The target is the eukaryotic RNA polymerase subunit Rpb6: MGGGEDPDNADPNDDNVVVSGDASAAAAAREAAKNTVTSEKDKKVPNDKRTTTPYMTKYEKARVLGTRALQISGNAPVLIDVEGMTDPLQIAAKELQEKKIPLVVRRYLPDGFYEDWTCEELLT

The starting nanobody, numbered sequentially like the target, is: DVQLVESGGGLVQPGGSLRLSCAASGDTISNYIMGWYRQAPGKQRELVATITSEGSTYYADSVKGRFTISRDNAKNTVYLQMNSLRPEDTAVYYCNANDDWGPVGEGEYWGQGTLVTVSS

Every structure and every change in binding described here is a computed prediction, and none has been measured.

Our first mutant is Y58K, in the binder's CDR2, where the tyrosine rests against target P54 and L123. It is predicted to bind more tightly and becomes the working design. The lysine still reaches target L123 and also lies against Y55, so its long carbon chain probably substitutes for the ring.

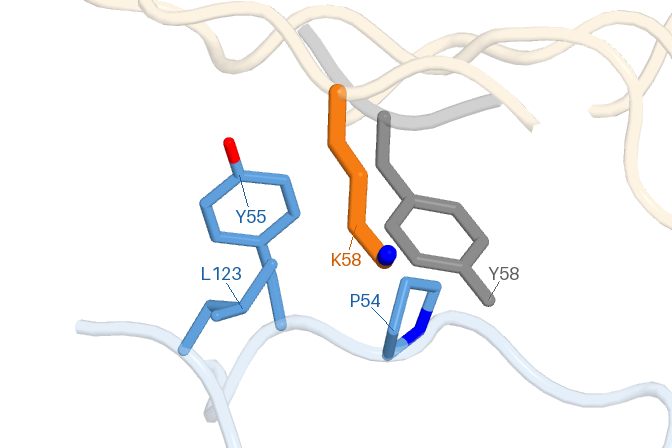
Y58K beside target P54, Y55 and L123, with the old side chain gray, the new one orange and target residues blue. Each close-up shows one of several predicted models, with close polar atoms joined by dashes; some don't hold up in repeat predictions, and the text doesn't count them.

Now take N98Y with W101Y, in CDR3. The asparagine touches target T53, and the tryptophan leans on target K58. The calculation favors the pair, and we keep both. Binder Y98 covers target T52 as well as T53, while binder Y101 adds a hydrogen bond to that lysine. Either could explain the gain.

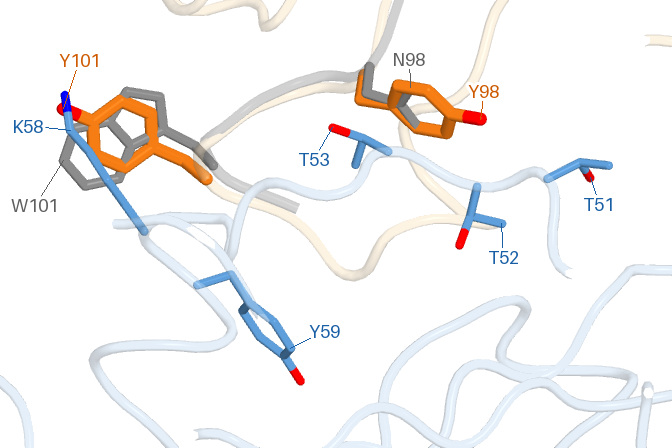
N98Y and W101Y near target T52, T53 and K58.

Y101T with P103V replaces that hydrogen-bonding tyrosine and a CDR3 proline nestled against target S20, G21 and Y59. The predicted effect is strongly negative. The mutant cannot be placed reliably on the target, so we can only suspect lost packing or an altered loop shape.

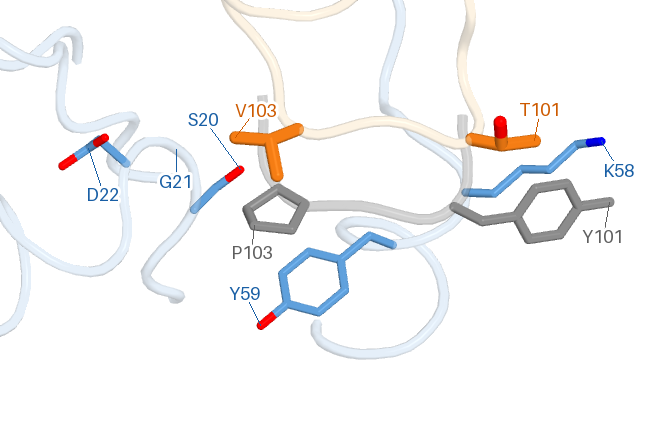
Y101T and P103V with target S20, G21, K58 and Y59.

Staying in CDR3, consider Y98H with G105Y. The tyrosine covers target T52 and T53, and the glycine grazes target G21 and D22. This mutant is predicted to bind more weakly. Yet the histidine keeps both contacts and hydrogen-bonds to the target T53 backbone, and the new tyrosine meets target G21, L109 and P110. The cost may lie in hydrogen bonds lost elsewhere, to target Y55 and A23.

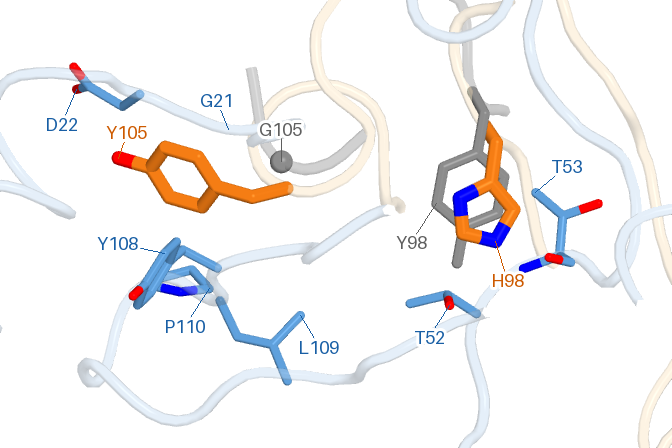
Y98H and G105Y among target G21, T52, T53, L109 and P110.

What about T50W with E106S? The CDR2 threonine sits against target P54 and Y55. The CDR3 glutamate hydrogen-bonds to the target A23 backbone, close to the like charge of D22. The pair is heavily disfavored by the calculation. Tryptophan extends to target L123, but serine makes no lasting contact, and binder T57 loses its backbone hydrogen bond to target Y55. Those losses may outweigh any relief from repulsion.

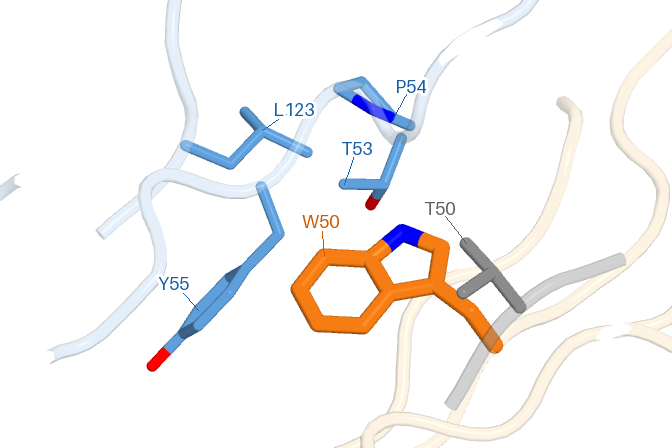
T50W beside target P54, Y55 and L123.

T50W appears again, now with G105H at the glycine bordering target G21 and D22. Predicted binding is much weaker. Tryptophan retains the threonine's contacts, and histidine touches target G21 and P110. Both tryptophan mutants lose the hydrogen bond to target Y55, hinting that bulk here displaces CDR2, though T50W is never tested alone.

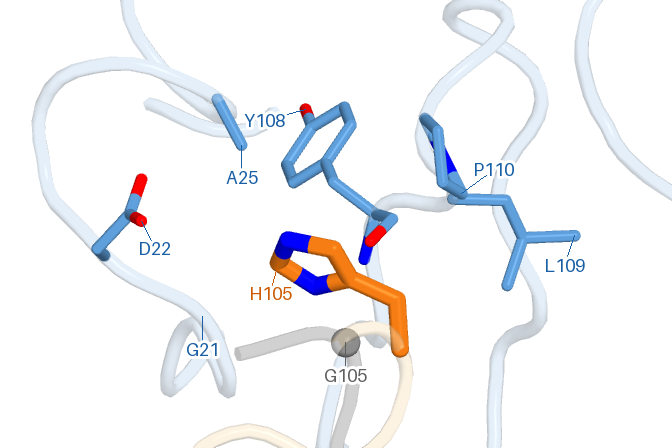
G105H near target G21, D22 and P110.

D100E lengthens a CDR3 aspartate that forms a salt bridge with target K58 and pairs, backbone to backbone, with target K58 and Y59. The predicted effect is large and negative. Glutamate preserves those interactions but loses a further hydrogen bond to the target K58 backbone, and binder I33 leaves target T57. Apparently length matters even when charge is conserved.

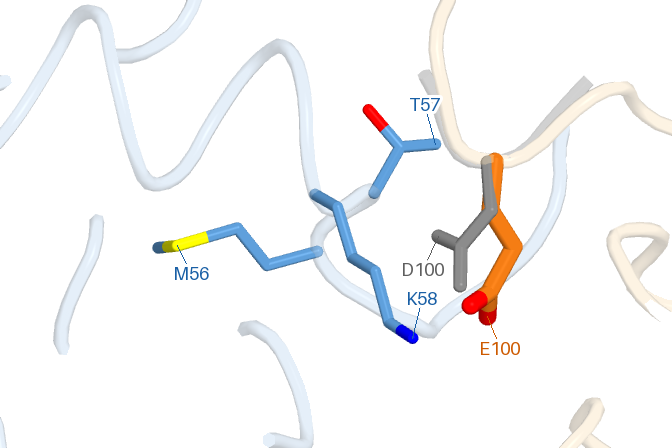
D100E alongside target M56, T57 and K58.

Next, Y98P removes the ring lying over target T52 and T53. The calculation disfavors it. Proline reaches only T53, and binder I33 again parts from target T57, perhaps because proline constrains the backbone at the base of CDR3.

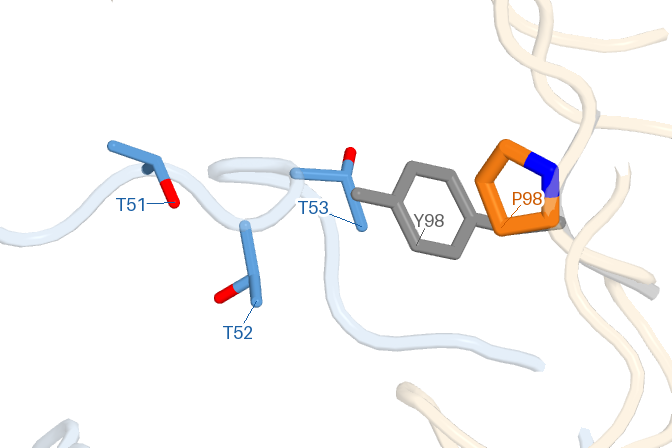
Y98P next to target T51, T52 and T53.

I33V shortens that CDR1 isoleucine on target T57, while S53Y enlarges a CDR2 serine that just brushes target K58. Together they are predicted to bind far more weakly. No dependable bound arrangement emerges, so contacts cannot tell us which mutation is responsible.

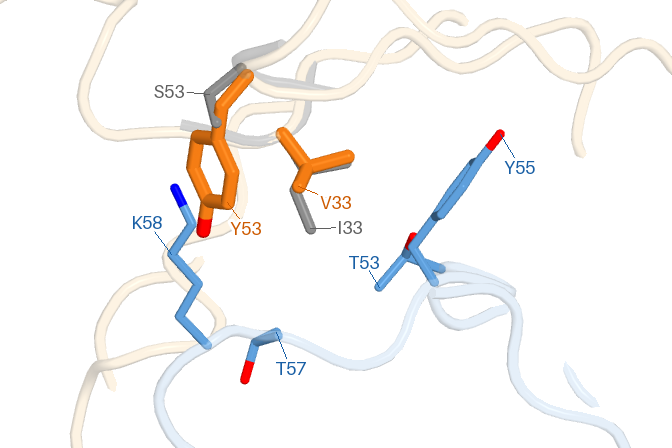
I33V and S53Y laid onto the working design's pose, near target T53, Y55, T57 and K58.

Y98Q offers target T52 and T53 a flexible amide in place of the ring. Predicted binding is essentially unchanged, and the tyrosine stays. Glutamine only skims target T53 and T57, which suggests that the ring's packing is dispensable and that proline's problem goes beyond losing it.

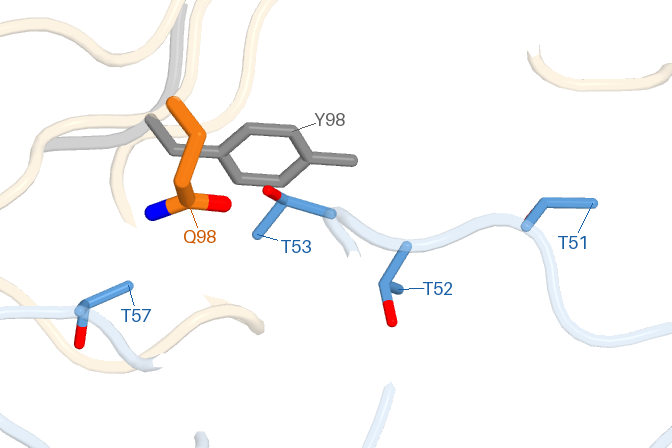
Y98Q with target T52, T53 and T57.

Back in CDR2, we have S56D with T57Y. Both old residues engage target Y55, the serine by packing and the threonine through a backbone hydrogen bond. Here the predicted effect is positive, and both mutations join the working design. The new residues make the same contacts, leaving the gain unexplained.

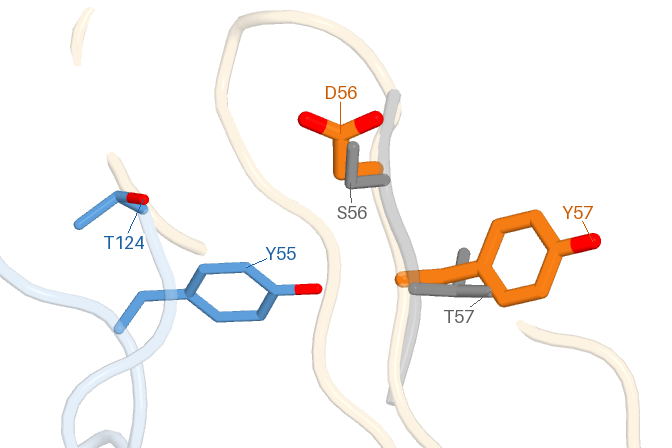
S56D and T57Y near target Y55 and T124.

K58S with Y101N shortens two binder side chains: the lysine, now against target P54 and L123, and the tyrosine bonded to target K58. The mutant is disfavored by the calculation. Both replacements scarcely reach the target, so lost packing is a plausible cause.

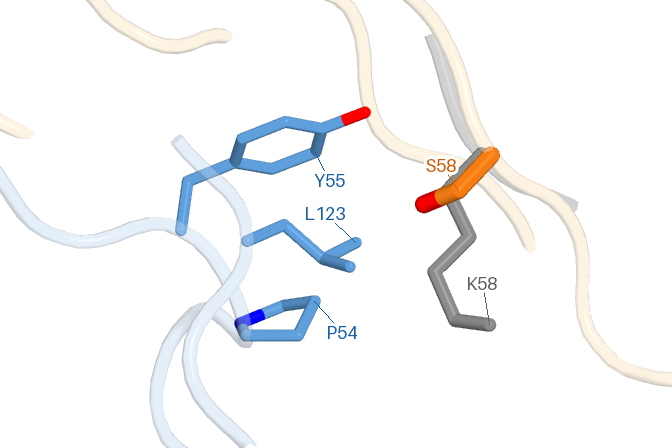
K58S facing target P54, Y55 and L123.

Then comes D56Y with P103L. The aspartate lies against target Y55, the proline against target S20, G21 and Y59. Predicted binding falls sharply. Despite its size, the tyrosine hardly meets target Y55. Leucine adds target A23, but neighboring binder V104 loses its backbone hydrogen bond to target S20. Either site may fit less well.

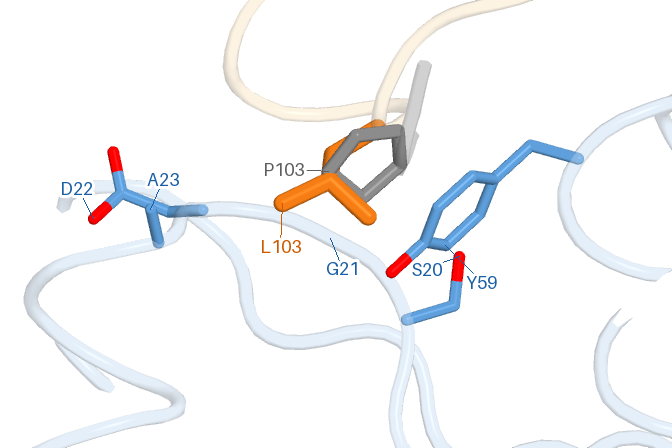
P103L among target S20, G21, A23 and Y59.

Y101N with P103S changes that same proline and the tyrosine on target K58. The predicted effect is negative. Serine keeps the proline's contacts and adds a hydrogen bond to the target G21 backbone, but asparagine again makes little contact. Both asparagine mutants are consistent with a need for reach at 101, although neither isolates it.

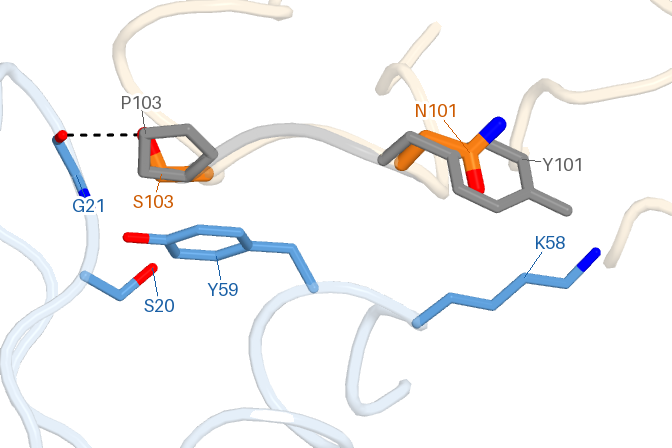
Y101N and P103S beside target S20, G21, K58 and Y59.

E108Q neutralizes a CDR3 glutamate that has no persistent partner on the target. This mutant is predicted to bind more tightly, and we carry it forward. Glutamine merely grazes target T52 and L109, so the benefit is probably indirect. Binder S53 gains a hydrogen bond to target K58, binder Y98 reaches target T57, and binder P103 shifts from target S20 and G21 to A23.

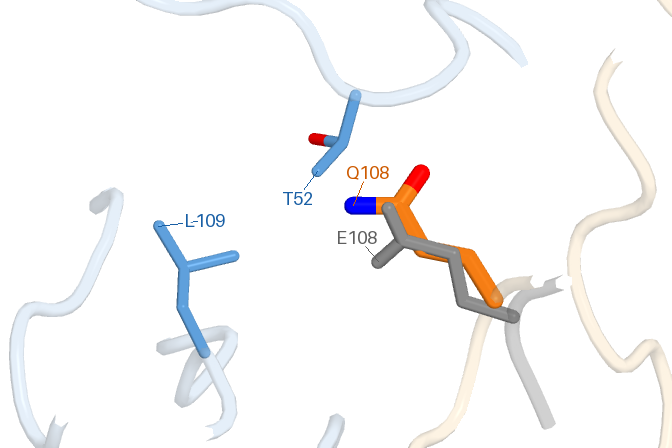
E108Q near target T52 and L109.

Y57M with Y98L replaces two binder tyrosines, one bonded through its backbone to target Y55, the other spanning target T52, T53 and T57. The calculation strongly disfavors the pair. Methionine loses the hydrogen bond, and leucine retains only target T53. Since glutamine is tolerated at 98, lost ring packing there is unlikely to be the whole explanation.

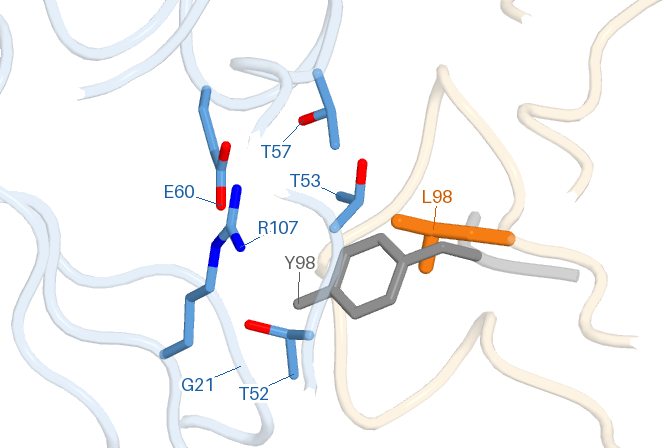
Y98L beside target T52, T53 and T57.

The best design therefore carries Y58K, N98Y, W101Y, S56D, T57Y and E108Q. Its interface is modelled with confidence, and it is predicted to bind far more tightly than the starting nanobody.

Its sequence is: DVQLVESGGGLVQPGGSLRLSCAASGDTISNYIMGWYRQAPGKQRELVATITSEGDYKYADSVKGRFTISRDNAKNTVYLQMNSLRPEDTAVYYCNAYDDYGPVGEGQYWGQGTLVTVSS

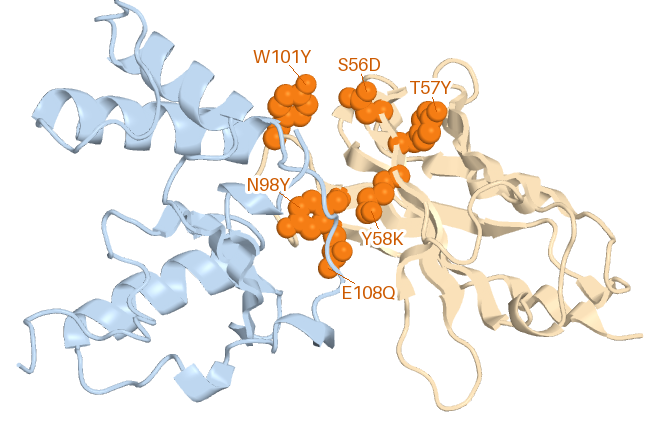
The final complex, with the target pale blue, the binder pale orange and the changed side chains as orange spheres.

So what does Rpb6 want from a binder? Much of the modelled interface follows target T51 through Y59. Around target K58 and Y59, the predictions favor a short acid, aspartate, at binder 100, and appear to prefer a hydrogen-bonding aromatic at 101 and proline at 103.

Around target P54, Y55 and L123, they favor the long chain of lysine at binder 58, with aspartate and tyrosine together at 56 and 57, and the compact threonine left at 50. Binder I33 and the framework residues Y37, Q44 and L47 supply further contacts. Position 98 accepts tyrosine or glutamine, and at the edge, neutral glutamine is preferred to glutamate at 108.

The predictions argue most directly against glutamate at binder 100 and proline at 98. More tentatively, because the mutations come in pairs, they discourage bulky rings at 50, 53, 56 and 105, and short side chains at 58 and 101. A new contact does not guarantee a predicted gain, so check what the rest of the interface gives up to make room for it.